# A nanobody against a Sel1 repeat protein

The target is a Sel1 repeat family protein from the PVC group.

Target sequence: MGARESELTKLRKRAEAGDASTQYQLGCMYYEGQGVERDYAEALKWYRLAAAQGHNSGLCDVGYCYRNGHGVEQDYAKAIPYYQQAADQGCPTGAFWLAYAYEYGQGVKKDIKKAKHWYQIARSRGDDDAAAALQRLGDE

Starting nanobody, numbered sequentially along the chain: QLQLVESGGGLVQAGGSMRLSCAASYNFRIRWMGWHRQAPGKQRELVAKILEDWTNYADSVKGRFTISRDNTKNTVYLQMNSLKVEDTAVYYCAASSRLGSSTFWGQGTQVTVSS

Predicted starting complex, target first:
Amino acid sequence: MGARESELTKLRKRAEAGDASTQYQLGCMYYEGQGVERDYAEALKWYRLAAAQGHNSGLCDVGYCYRNGHGVEQDYAKAIPYYQQAADQGCPTGAFWLAYAYEYGQGVKKDIKKAKHWYQIARSRGDDDAAAALQRLGDE
Amino acid sequence: QLQLVESGGGLVQAGGSMRLSCAASYNFRIRWMGWHRQAPGKQRELVAKILEDWTNYADSVKGRFTISRDNTKNTVYLQMNSLKVEDTAVYYCAASSRLGSSTFWGQGTQVTVSS
């Protein structure tokens, strides 16, 4: 308990000092309830701080929180700019969720051609769920 | 495609040590990586997990096993010390690249601890 609490205190101090990777790590810990009690609102707070610094996974996870209503009222449209920025920065996760949004019309107008485009990008960046999605959609 | 390639495993005497490695074929940061094990007749159970840089261990291995990762190679390691016969199992590398991703599993490697 004391050693784990000391580790958490050290991580929090680094995150408060503005370290984006540590902000993202704290977000993940609160999202999963690892080392702390699970708290989606607290997770989103830390994800937003990381996202504000352009952290790819932070951007994606803010988007994911909006998509699923975790720590915030569910809103597909508000997720889109976060996915778009991450995708533009080369993140496979951003490309995947953007593709998913186009496939199902979540926050954007449904558009299978755009969905396939972004899935192809996510797949080229190593996202296996994107590869499965393209297979399901009759790739190209 | 994300693939997990395990190395290590084999036969070791009780009290001995062994190191498992698992390399992912993914070029981007993986959200979490870890090790699970399945003993004969039992359900697969978590052994150790590293979520970003936060480590987590099953109570049965605390103090004896150490998980670590090399983020530049997306490789996770499990150092197993003071091995017991009860640690005999197939050990599986596991990983998830992002929120909402499927868990990806290695083929498993047998660890057998003899008395």

All structures and binding outcomes here are computed predictions, not measurements.

## The CDR2 loop

What does W54F do to the starting design, our first template? The binder's W54 rests against target R4, E7, L11, M29, Q34 and G35.

Result: Predicted binding is weaker. F54 keeps target M29, Q34 and G35 but misses the helical R4, E7 and L11, and binder T55 loses its backbone hydrogen bond to R4. The smaller ring probably cannot span the patch.

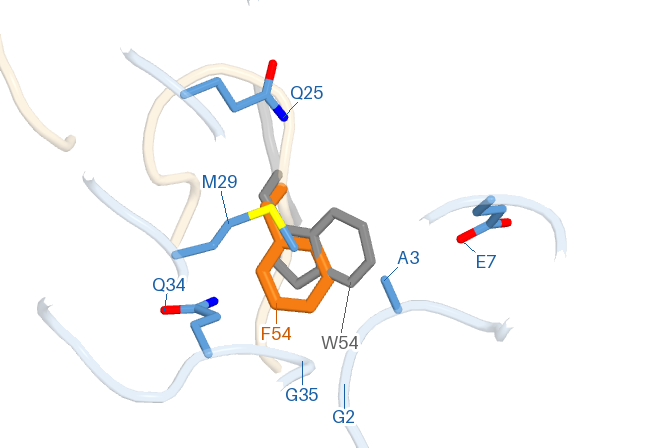
W54F, with the old side chain in gray, the new one in orange, and target residues including E7, M29, Q34 and G35 in blue. Each close-up shows one of several predicted models, with close polar atoms joined by dashes; some don't hold up in repeat predictions, and the text doesn't count them.

How does E52Q fare, removing the charge from a binder residue that lies against target Y24 and Q25?

Result: A large predicted gain, and E52Q joins the template. Q52 touches the same residues, so the contacts do not explain it. Shedding a negative charge may suit a target face rich in acidic residues.

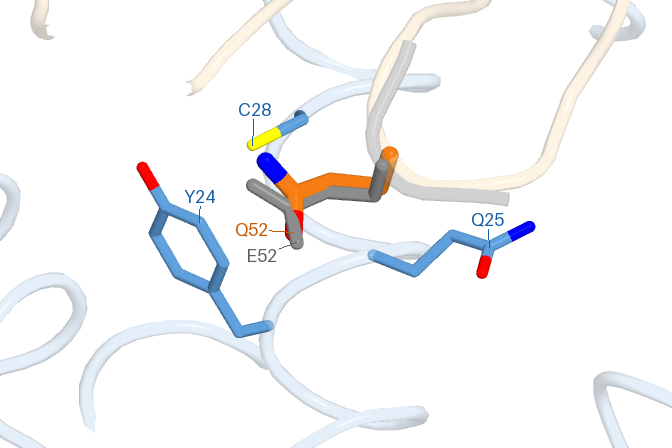
E52Q beside target Y24, Q25 and C28.

## Across CDR3 and CDR1

Does side-chain shape matter in L99I? The CDR3 leucine nestles against target Y31, D61 and Y64.

Result: Computed binding goes down sharply. I99 has the same neighbors, but the binder shifts, and its Q1, L2 and F104 lose contact with target D128. Branching closer to the backbone may change how the loop sits.

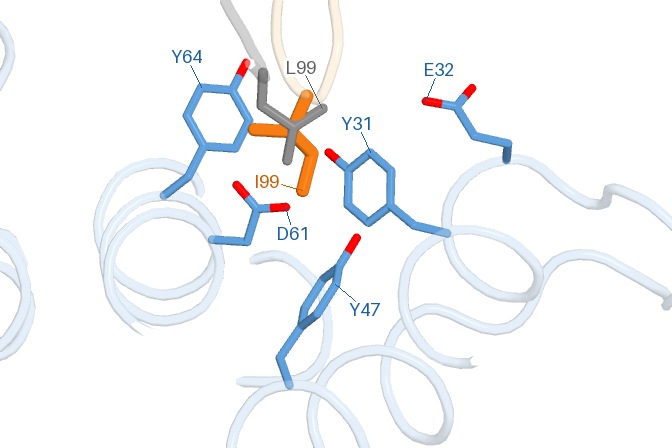
L99I among target Y31, D61 and Y64.

What about S101F, which puts an aromatic ring where a CDR3 serine grazes target D129?

Result: The calculation strongly disfavors it and finds no reliable placement for the binder. There may be too little room for a ring.

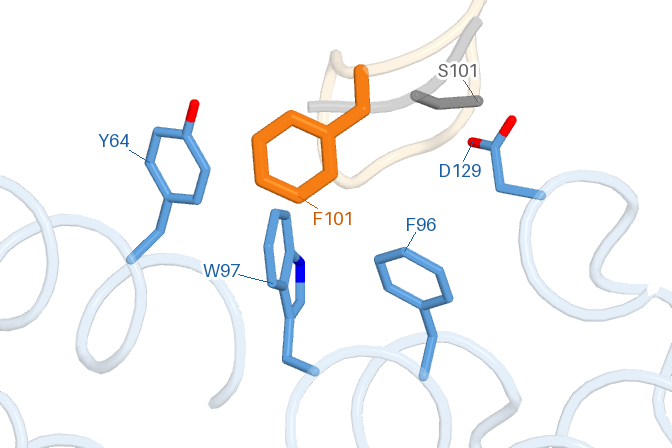
S101F laid onto the template's pose, near target Y64, F96, W97 and D129.

What happens with R31H in CDR1, where the arginine forms a salt bridge with target E32?

Result: The variant is predicted to bind far worse, and its position on the target is uncertain. Histidine, shorter and mostly neutral, is probably a poor partner for the glutamate.

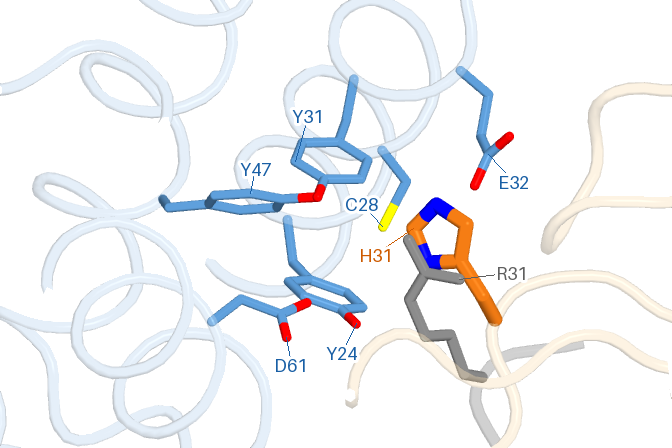
R31H with target Y24, C28, E32 and D61.

How does G100D play out, adding an acidic side chain where a CDR3 glycine brushes target Y64, W97 and D129?

Result: A large predicted loss. D100 finds no lasting contact and the binder shifts, separating its Q1 and L2 from target D128 and its Y26 from target G126. Repulsion from D129, crowding or lost backbone freedom could each contribute.

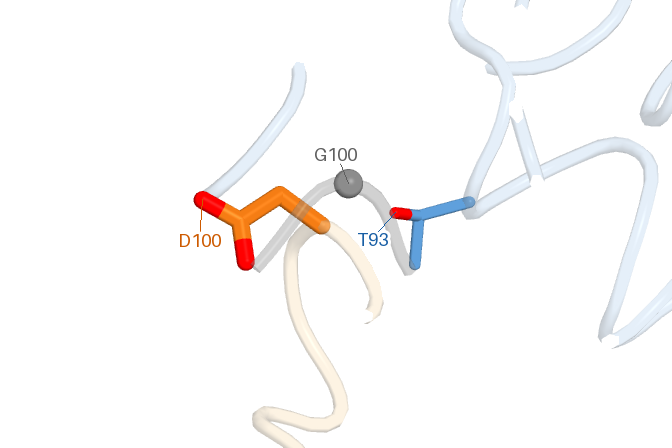
G100D near target T93, with the old binder laid onto the new pose.

What does S101K do, placing a positive charge where the binder's serine lightly meets target D129?

Result: Predicted binding is much weaker, with no dependable binding geometry. Since phenylalanine fares similarly, size seems to outweigh any attraction to the aspartate.

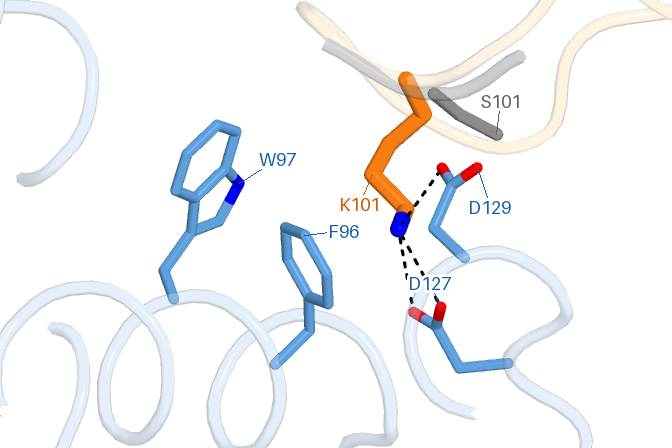
S101K with target F96, W97, D127 and D129.

How does F28I compare, trading a CDR1 ring that sits on target G90 and P92 for a branched side chain?

Result: Computed binding drops steeply, and the binder cannot be placed with confidence. Aromatic rings stack well on proline, so hydrophobicity alone may not suffice here.

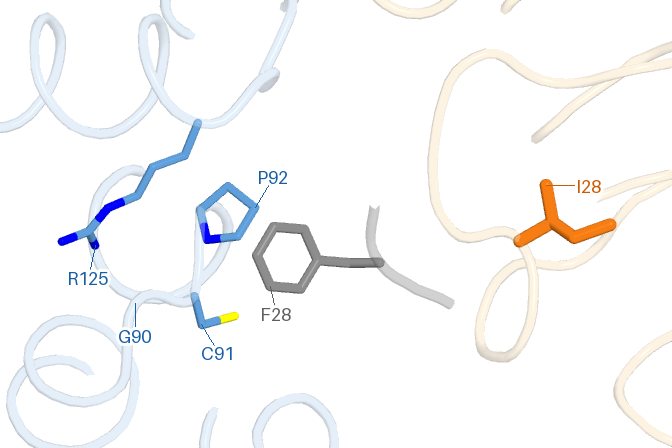
F28I laid onto the template's pose, by target G90, P92 and R125.

## Position 54 in CDR2

What does W54F do with E52Q in place? In this template, the tryptophan contacts target R4, E7, L8, L11, M29, Q34 and G35.

Result: It is strongly disfavored by the calculation. F54 touches target L11, Q25 and M29 and makes a backbone hydrogen bond to Q34, which binder N56 now leans against. These contacts apparently cannot make up for losing the ring's reach to target R4, E7 and L8.

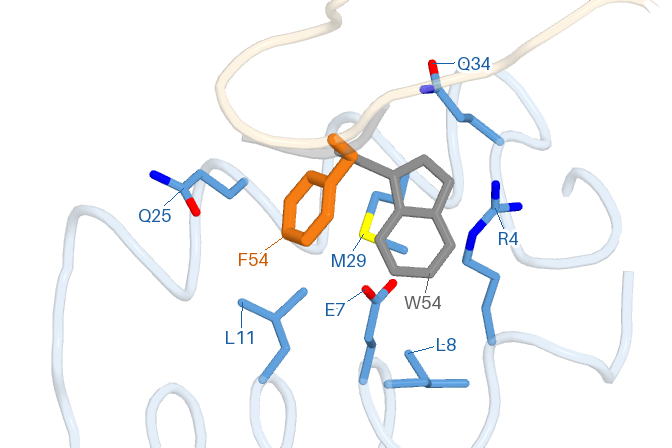
W54F amid target R4, E7, L8, L11, Q25, M29 and Q34.

## CDR3 and the target's aspartates

What comes of S101G, which removes the binder side chain that skims target D129?

Result: Predicted binding is stronger, and S101G is carried forward. G101 still only skims D129, so its contacts offer no explanation. Taken with the phenylalanine and lysine trials, this suggests a tight spot where minimal bulk or a flexible backbone helps.

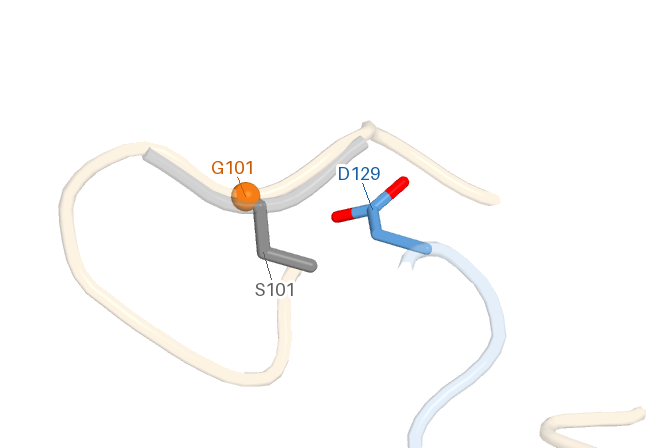
S101G next to target D129.

How does the charge reversal R98E fare? The binder's arginine lies along target T93 and F96 and forms salt bridges with D127 and D129.

Result: The predicted loss is large. The binder adopts a different pose, in which E98 touches target Y64, hydrogen-bonds to W97 and pairs with R67. The aspartates probably repel the glutamate, and the new salt bridge does not appear to compensate.

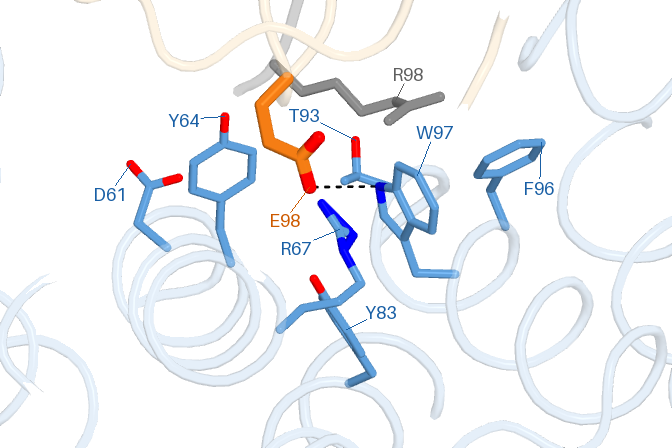
R98E with target Y64, R67 and W97.

What follows from S97I, at a CDR3 serine that has no consistent contact with the target?

Result: Computed binding goes up, and the template takes on S97I. I97 only brushes target T93 and D127, but neighboring binder R98 gains a hydrogen bond to T93 and contact with target W97. The isoleucine may act indirectly, steadying the loop and positioning the arginine.

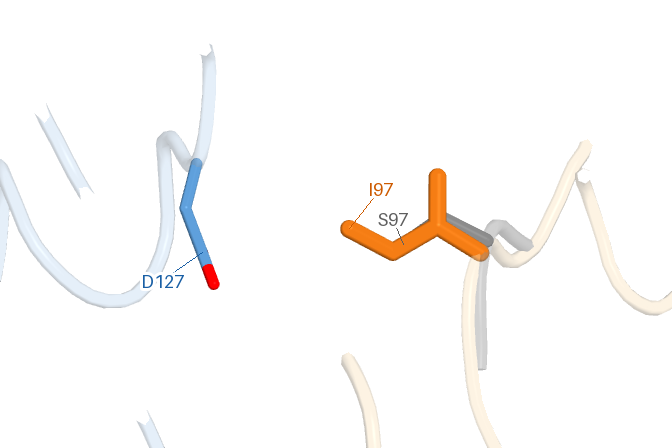
S97I near target D127.

## Along CDR1 and CDR2

What is the effect of F28K, which puts a flexible, charged side chain where the binder's ring now meets target P92 and R125?

Result: This variant is predicted to bind worse. K28 makes no stable contact, binder Y26 leaves target G126, and binder R31 lets go of target Y24 and C28. Binder Q52 gains contact with C28 and binder T55 a hydrogen bond to target R4, seemingly too little in return. As with isoleucine, the missing ring is the likely cause.

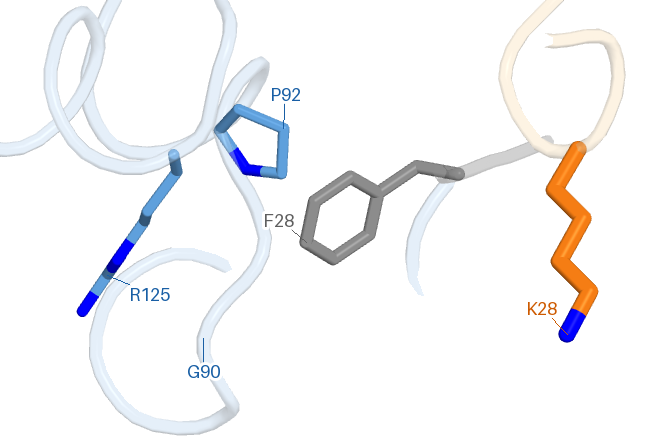
F28K by target G90, P92 and R125.

What happens when Y26G removes a CDR1 ring that covers target P92 and G126?

Result: Predicted binding is far weaker. G26 has no steady partner, binder F28 slides from target P92 and R125 to G126, and binder R31 loses its hydrogen bond to target Y24. The tyrosine may brace the loop as well as touch the target.

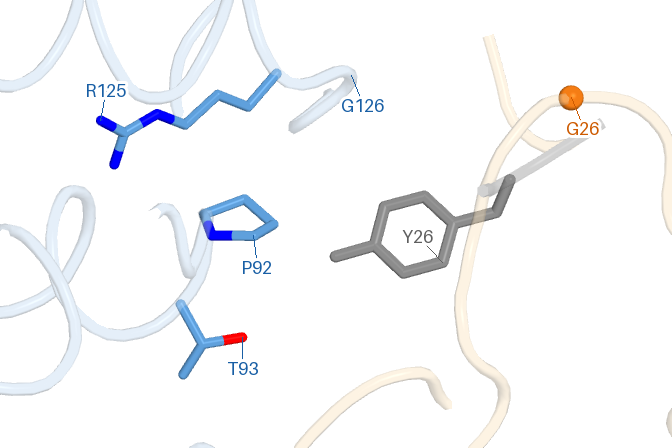
Y26G with target P92, T93, R125 and G126.

How does D53S fare, at a CDR2 aspartate that makes only glancing contact with target Q25?

Result: Computed binding is essentially unchanged, and the template keeps D53. S53 makes backbone and side-chain hydrogen bonds to Q25, and binder R29 gains contact with target H55. The new bonds may merely replace ones to water.

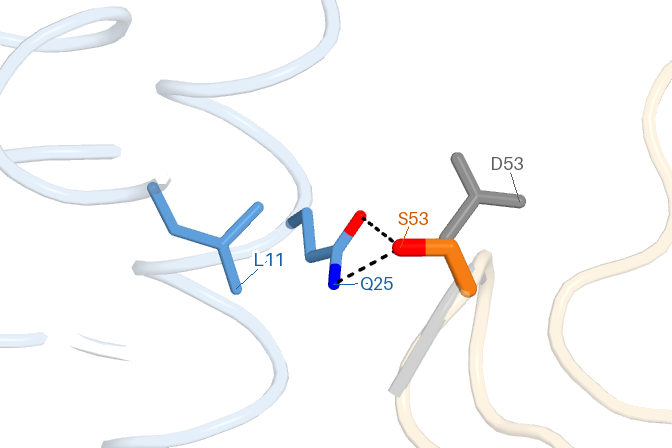
D53S beside target L11 and Q25.

## The whole interface

The best design in the series carries the substitutions E52Q, S97I and S101G. It is predicted to bind far better than the start, with a confidently modelled interface.

Final sequence: QLQLVESGGGLVQAGGSMRLSCAASYNFRIRWMGWHRQAPGKQRELVAKILQDWTNYADSVKGRFTISRDNTKNTVYLQMNSLKVEDTAVYYCAASIRLGGSTFWGQGTQVTVSS

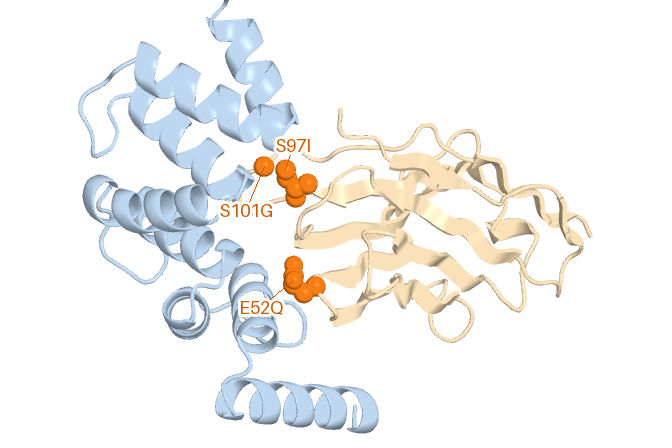
The final complex, with the target in pale blue, the binder in pale orange, and E52Q, S97I and S101G as orange spheres.

The predictions favor arginines facing the target's acidic residues: binder R31 against E32 and D61, and binder R98 against D127 and D129. They also favor aromatic rings, with binder Y26 and F28 around target P92, and W54 spanning from the target's R4 helix to its Q34 loop. Against target Y31, D61 and Y64, binder position 99 does much better with leucine than with isoleucine.

Around these anchors, the calculation prefers a binder with neutral glutamine at 52, isoleucine at 97 and glycines at 100 and 101, and it accepts aspartate or serine at 53. It disfavors shrinking or removing the rings, exchanging R31 for histidine, adding bulk at 101, and placing negative charge at 98 or 100, close to the target's aspartates.